# Reading a minibinder's interface with SRP19

The target is the signal recognition particle 19 kDa protein (SRP19) of a flowering plant. Its site is built mostly from loops, where aromatic residues and a proline sit among arginines and lysines.

Target sequence: MDGGGGDLRSTIKKWNVIYPVYLNSKKTVAEGRRIAASKACPDPTCIEIADCCSHLKIPYAIELDKAYPRDFFQVGRVRVQLKKDDGSPVNPAIKTKKQLMIQIAELVPKHHGRTKKQESAPSSSASGSSKNTKGGKKKK

Starting minibinder, 78 residues: SIYDYLLRALERADDENEVARIVNLLVKAMENEKLERAERIARRIRREIRKKKDLDEEFAEEVFAWLRDFIKRKRRNQ

Backbone model:
Amino acid sequence: MDGGGGDLRSTIKKWNVIYPVYLNSKKTVAEGRRIAASKACPDPTCIEIADCCSHLKIPYAIELDKAYPRDFFQVGRVRVQLKKDDGSPVNPAIKTKKQLMIQIAELVPKHHGRTKKQESAPSSSASGSSKNTKGGKKKK
Amino acid sequence: SIYDYLLRALERADDENEVARIVNLLVKAMENEKLERAERIARRIRREIRKKKDLDEEFAEEVFAWLRDFIKRKRRNQ
Repeated sequence: MDGGGGDLRSTIKKWNVIYPVYLNSKKTVAEGRRIAASKACPDPTCIEIADCCSHLKIPYAIELDKAYPRDFFQVGRVRVQLKKDDGSPVNPAIKTKKQLMIQIAELVPKHHGRTKKQESAPSSSASGSSKNTKGGKKKK
Repeated sequence: SIYDYLLRALERADDENEVARIVNLLVKAMENEKLERAERIARRIRREIRKKKDLDEEFAEEVFAWLRDFIKRKRRNQ
């Protein structure tokens, strides 16, 4: 019998928890969003959150069966380690849970699954316009 | 009463998803209650949650915040 799962759960019990709704720009604060809508991203998934943690070198564990309590249909959460056992940050650039969530939310729209979908949808919408700066000179 | 049944079920539950489901049923039932009774039931829910040492702290705090927001909303609508 593999008891490693039980020991892993004990080890990560002190880790921070991120429910995906915390980052979701389509949800209100009452519905569970925990960062500003302007800094959030649409419909993040546990997989996307975990991939972003990997990119940021933040240890993580996905708990796919754990639902957000206010909305039982929002299943899944991600445990993340912000601090080592000595209290120092795992990633020196990320000292708080909110900082991590904001950085994840910035990365999710750039996730491979989303950028490929975006590239295949718009034709001439002129991101081929050589501009690509956020200047609004293009008609679109 | 439905509250006694659900609160006994909550007392026995140790799995977080089962706890969340039971609290959801309690909150839905409380929508039609007067503020004073809803406050008493919410206090009993929090008491039961605090007894459960195996629940994740973030999960428990989310339930507490949920109950707090619910009572605030009922108070405004009264």

Every structure here is predicted, and every verdict on binding is computed from those models rather than measured. Each mutant is compared with the baseline, the best design so far.

## Glu62Gln

Binder Glu62, in helix 4, hydrogen-bonds to target Tyr22 and Tyr68, rests against Pro69 and forms a salt bridge with Arg34. Should glutamine replace it, the target is predicted to be held more weakly. Gln62 keeps the packing and the Tyr68 bond but loses the Tyr22 bond and the bridge, suggesting that charge matters as well as shape.

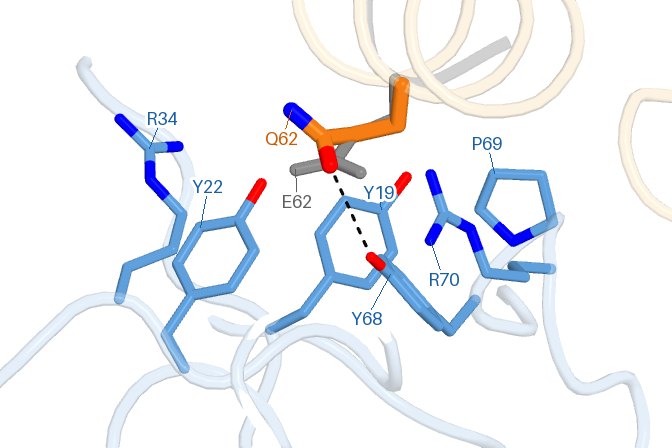
Glu62Gln near Tyr22, Arg34 and Tyr68, with the old side chain gray, the new one orange and target residues blue. These views use one predicted model apiece and draw its polar contacts as dashes; some don't hold up in repeat predictions, and the text doesn't count them.

## Glu62Phe

Phenylalanine now replaces the same glutamate beside the target's tyrosines and Arg34. Computed against the baseline, the result is strongly negative for binding. No reliable docking emerges, probably because a bulky ring can supply none of the carboxylate's polar bonds.

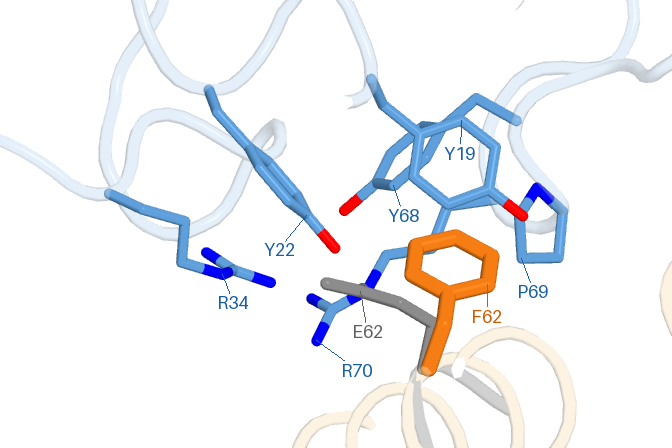
Glu62Phe laid onto the baseline pose, near target Tyr22, Arg34 and Tyr68.

## Asn17Gly + Glu58Phe + Trp66Glu

Binder Asn17, in helix 2, hydrogen-bonds to the target backbone at Asp65 and Ala67. In helix 4, Glu58 engages target Val17, Tyr22 and Lys97, while Trp66 covers target Pro69 and Arg70. If we introduce all three substitutions, we expect much looser binding. The binder's placement becomes uncertain, and no single change can be blamed.

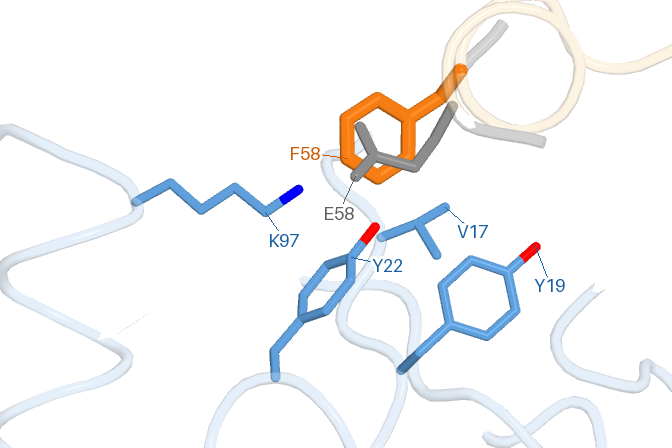
Glu58Phe laid onto the baseline pose, near target Val17, Tyr22 and Lys97.

## Asp54Glu

This substitution lengthens Asp54, a binder loop residue with no consistent target partner. The bottom line is that predicted binding is essentially unaffected. Glutamate finds no lasting contact either, so its extra reach seems to offer little.

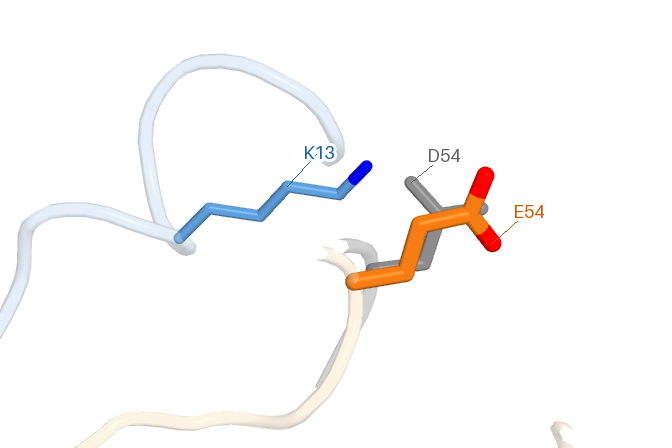
Asp54Glu, shown with target Lys13.

## Asp15Met + Glu16Arg + Ala65Gly

Binder Glu16, in helix 2, pairs with target Arg77. The binder's loop residue Asp15 and helix 4 residue Ala65 only graze target Lys66 and Arg70, respectively. Should this trio be adopted, the predicted hold is far weaker, and the model finds no dependable arrangement. Repulsion between the new arginine and target Arg77 is plausible, though not tested alone.

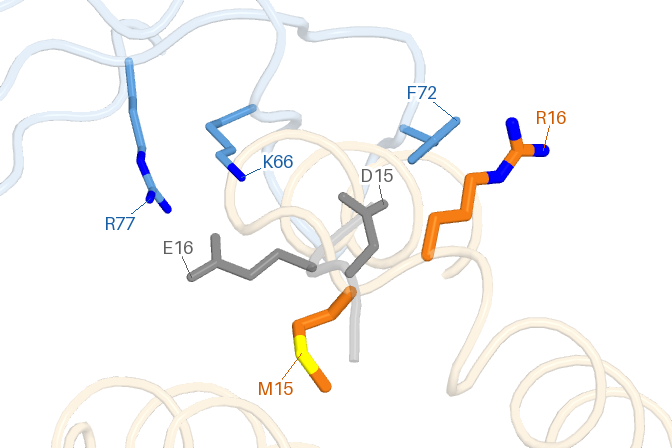
Glu16Arg and Asp15Met laid onto the baseline pose, near target Lys66, Phe72 and Arg77.

## Asp54Gln

Here the binder's unengaged Asp54 becomes a neutral amide. The computed outcome is roughly flat for binding. Glutamine also lacks a regular partner, so this loop position appears not to need its charge.

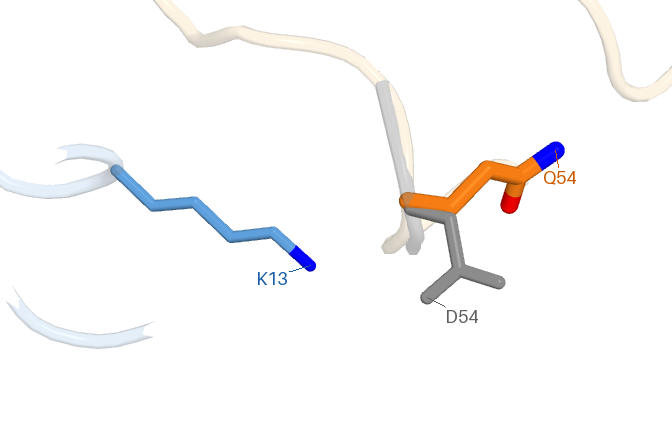
Asp54Gln, shown with target Lys13.

## Asp56Pro + Phe59Leu + Asp69Thr

Binder loop residue Asp56 lies against target Arg77 and pairs with Arg79. In helix 4, Phe59 touches target Pro69, and Asp69 bridges to target Arg70. If we make these substitutions together, we see far looser binding in the prediction, with no trustworthy placement. Removing two acids facing arginines may contribute, but the effects cannot be separated.

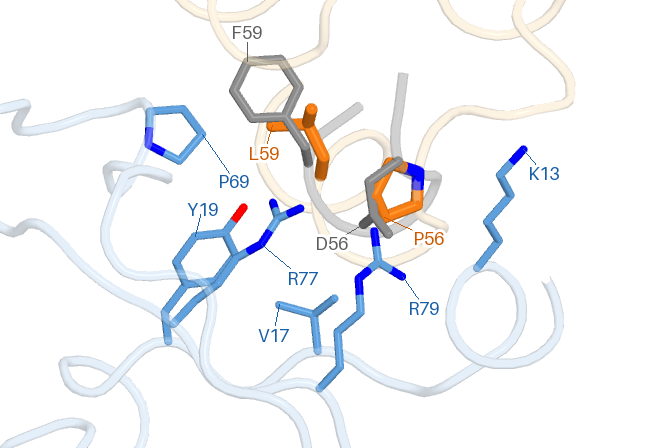
Asp56Pro and Phe59Leu, with target Pro69, Arg77 and Arg79.

## Asn17Arg + Asp56Tyr + Glu58Met

This mutant replaces the binder's backbone-binding Asn17 and the acids paired with target Arg79 and Lys97. The predicted verdict is much poorer binding. The complex is too uncertain to read contacts from, although losing acids and adding an arginine would seem ill suited to a basic surface.

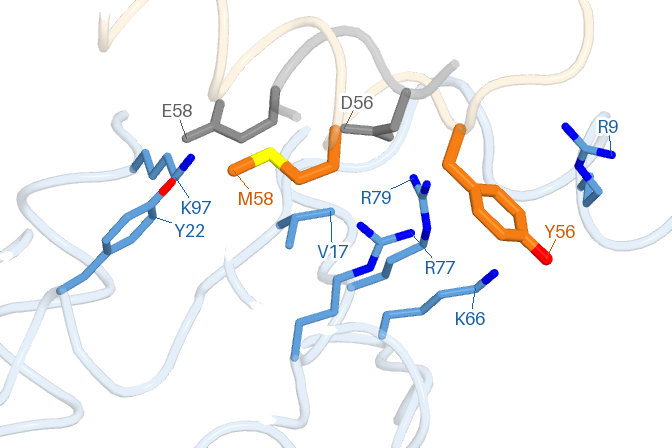
Glu58Met and Asp56Tyr, with target Tyr22, Arg77, Arg79 and Lys97.

## Asp69Val

Binder Asp69, the helix 4 partner of target Arg70, becomes a small hydrophobic residue. With this substitution adopted, the target is predicted to be held more tightly. Val69 only brushes target Ala30 and Arg70, but binder Glu62 now bridges to Arg70 and touches target Tyr19. Binder Asn24 gains a hydrogen bond to the backbone of target Pro69, while binder Ala20 eases off that proline. Removing the aspartate may free Arg70 for a better-placed partner. This mutant becomes the baseline.

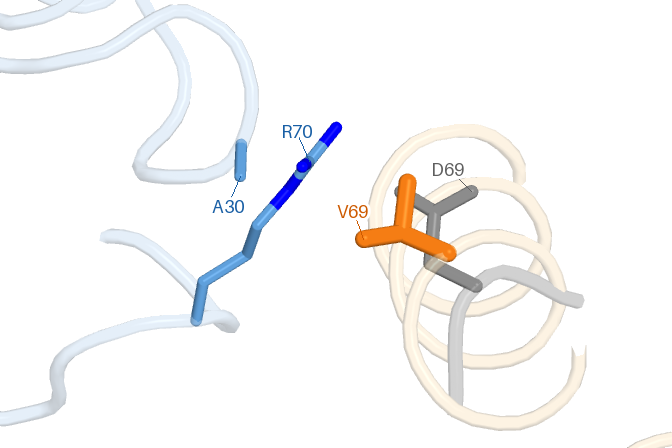
Asp69Val, with target Ala30 and Arg70.

## Ala65Asp

Binder Ala65, at the fringe of target Arg70, takes on a negative charge. Against the new baseline, the computed effect on binding is negative. The aspartate skims target Arg34 and Arg70 without bridging to either, and binder Glu62 loses target Tyr19. It may crowd that glutamate with like charge.

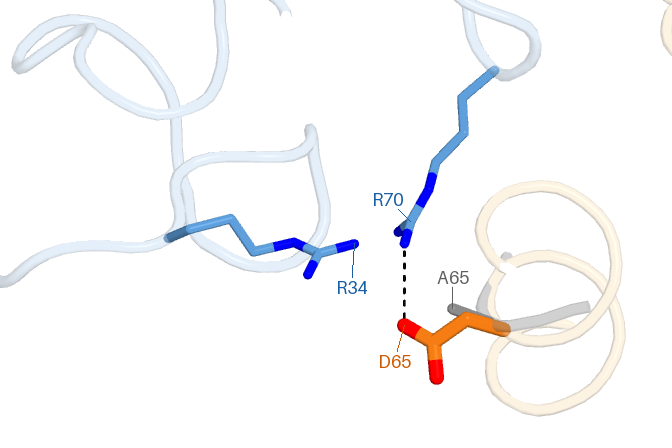
Ala65Asp, with target Arg34 and Arg70.

## Glu58Ile

Binder Glu58 lies against target Val17, Tyr19 and Tyr22, hydrogen-bonding to Tyr22 and pairing with Lys97. If we introduce isoleucine, modelled binding becomes much looser. Of those contacts only Val17 survives. Binder Ala20 gains packing with target Pro69 and Phe72, apparently too little to repay the lost polar bonds.

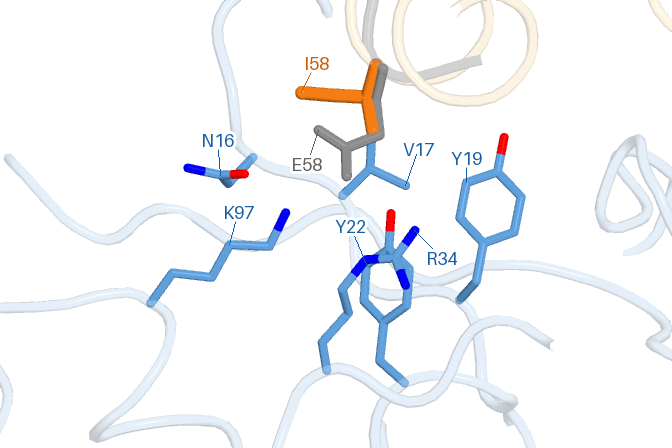
Glu58Ile, with target Val17, Tyr19, Tyr22 and Lys97.

## Glu16Asp

This substitution shortens the binder acid paired with target Arg77 by one methylene. The upshot is far poorer predicted binding. The bridge survives, and binder Asp15 even gains one to target Lys66. However, binder Asn24 loses its backbone bond, and binder Asp56 no longer rests on Arg77. A shorter tether may shift the binder, though the contacts do not fully explain so large a drop.

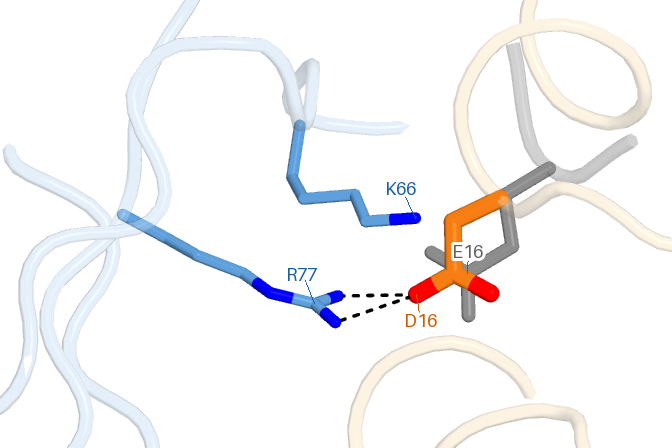
Glu16Asp, with target Lys66 and Arg77.

## Glu62Thr

Binder Glu62 now bridges to both target Arg34 and Arg70 while bonding to Tyr22 and Tyr68. Should threonine take its place, we expect a far weaker hold. No convincing bound arrangement remains, presumably because threonine lacks both the reach and the charge for this network.

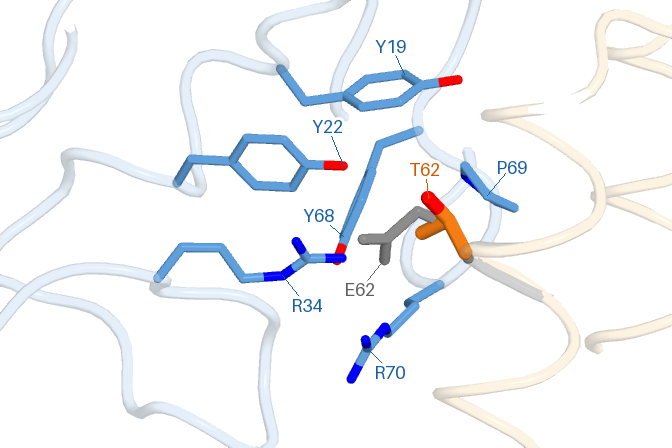
Glu62Thr laid onto the baseline pose, near target Tyr22, Arg34, Tyr68 and Arg70.

## Phe59His

Binder Phe59, which leans on target Pro69, becomes a smaller, more polar ring. Computed binding comes out about level with the baseline. Histidine keeps the proline contact, although binder Val63 loses its own and Glu62 parts from target Tyr19. Either ring seems adequate, and phenylalanine stays.

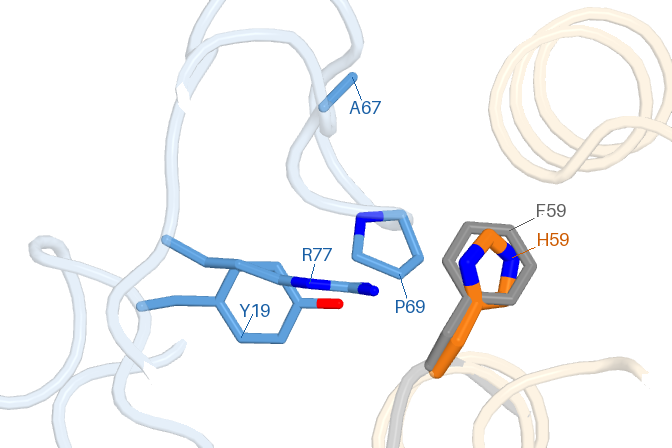
Phe59His, with target Tyr19, Ala67, Pro69 and Arg77.

## Asn24His

Binder Asn24, in helix 2, hydrogen-bonds to the backbone of target Pro69. If we put histidine there, the prediction is looser binding. The bond gives way to a glancing contact with target Arg70, suggesting that the ring cannot reproduce the amide's geometry.

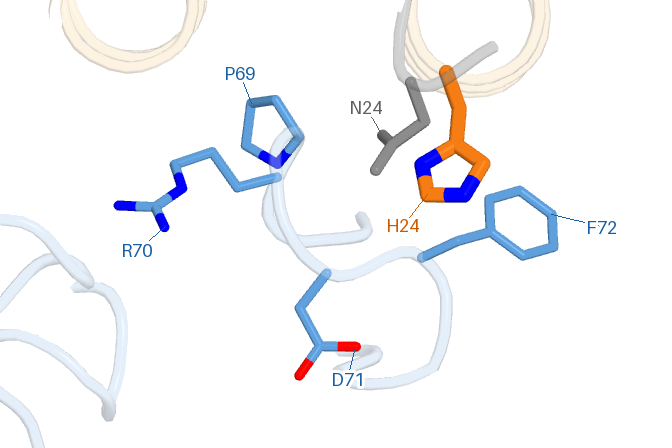
Asn24His, with target Pro69, Arg70 and Phe72.

## Ala20Arg

Binder Ala20, in helix 2, lightly touches target Pro69 and Phe72 and here becomes a long, charged residue. The bottom line is much poorer modelled binding. Arginine contacts Pro69, but binder Asn17 and Asn24 lose their bonds to target Ala67 and Pro69, and binder Arg21 leaves target Phe72. The added bulk probably levers the helix away from the target loop.

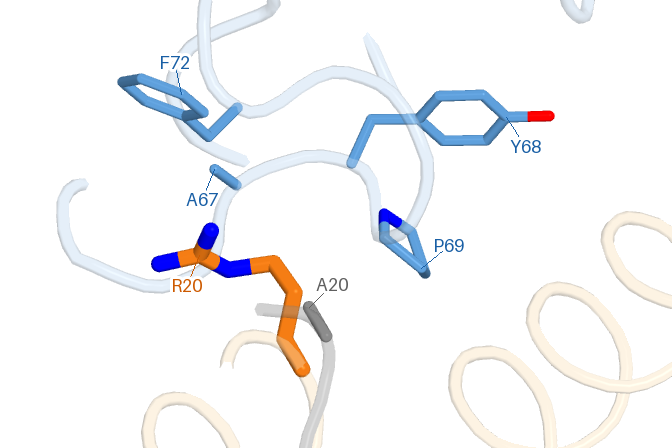
Ala20Arg, with target Ala67, Pro69 and Phe72.

## Arg21Lys + Ile41Val + Trp66Gly

Binder Arg21, in helix 2, rests on target Phe72. Ile41, in binder helix 3, has no persistent target contact, and binder Trp66 lies over target Pro69 and Arg70. Should all three substitutions be adopted, the target is predicted to be held more tightly.

Lys21 keeps the Phe72 contact, Val41 remains uninvolved, and Gly66 scarcely reaches Arg70. Binder Asn24 adds a hydrogen bond to the backbone of target Phe72. Removing the indole might let the target loop settle differently, but no mutant isolates that change. All three enter the baseline.

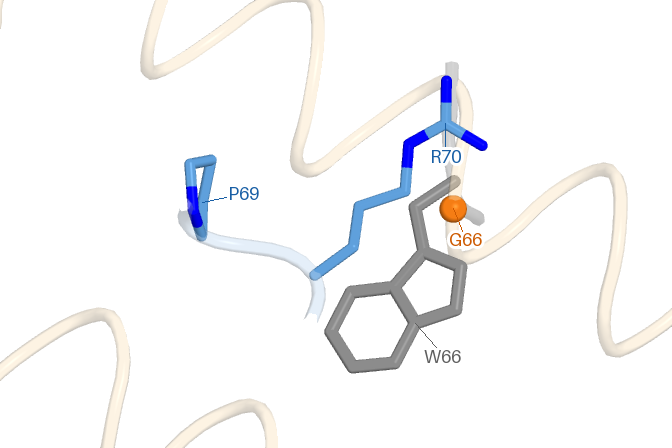
Trp66Gly, with target Pro69 and Arg70.

## Glu58Asp

Aspartate shortens binder Glu58, which now touches target Val17, bonds to Tyr22 and bridges to Arg34 and Lys97. The computed effect on binding is strongly negative. Asp58 still touches Val17 and bonds to its backbone, but loses Tyr22 and both bridges. Binder Asn24 also loses its bond to target Phe72. Charge seems insufficient here without glutamate's reach.

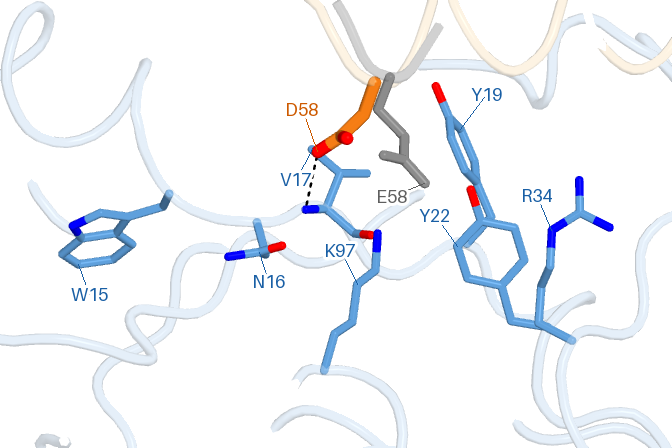
Glu58Asp, with target Val17, Tyr22, Arg34 and Lys97.

## The resulting design and what SRP19 asks of a binder

The best design carries Arg21Lys + Ile41Val + Trp66Gly + Asp69Val. It is predicted to bind far better than the starting design, with a confidently modelled interface.

Final sequence: SIYDYLLRALERADDENEVAKIVNLLVKAMENEKLERAERVARRIRREIRKKKDLDEEFAEEVFAGLRVFIKRKRRNQ

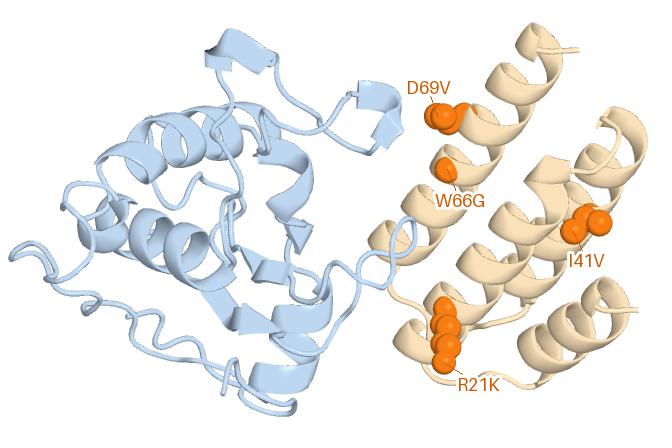
The final complex, with the target pale blue, the binder pale orange and side chains that differ from the start as orange spheres.

The predictions favor glutamates at binder positions 58 and 62, long enough to lie against the target's tyrosines while reaching its Arg34, Arg70 and Lys97 between them. Every replacement tried at either position lowers predicted binding. Glutamate is also preferred to aspartate at binder position 16, opposite target Arg77. Binder Asp56 pairs with target Arg79, though it is never varied alone.

Along the target loop from Asp65 to Phe72, the models favor backbone hydrogen bonds from binder Asn17 and Asn24, with a small residue at position 20 between them. Either ring tried at binder position 59 suits target Pro69, position 54 is tolerant, and tryptophan at 66 is dispensable, at least alongside its companion substitutions.

The predictions argue against shortening or neutralizing the key glutamates, crowding helix 2, or adding acids simply because the site is basic. Alanine at binder position 65 and valine at 69 both fare better than aspartate, so negative charge appears to help only where it is well placed.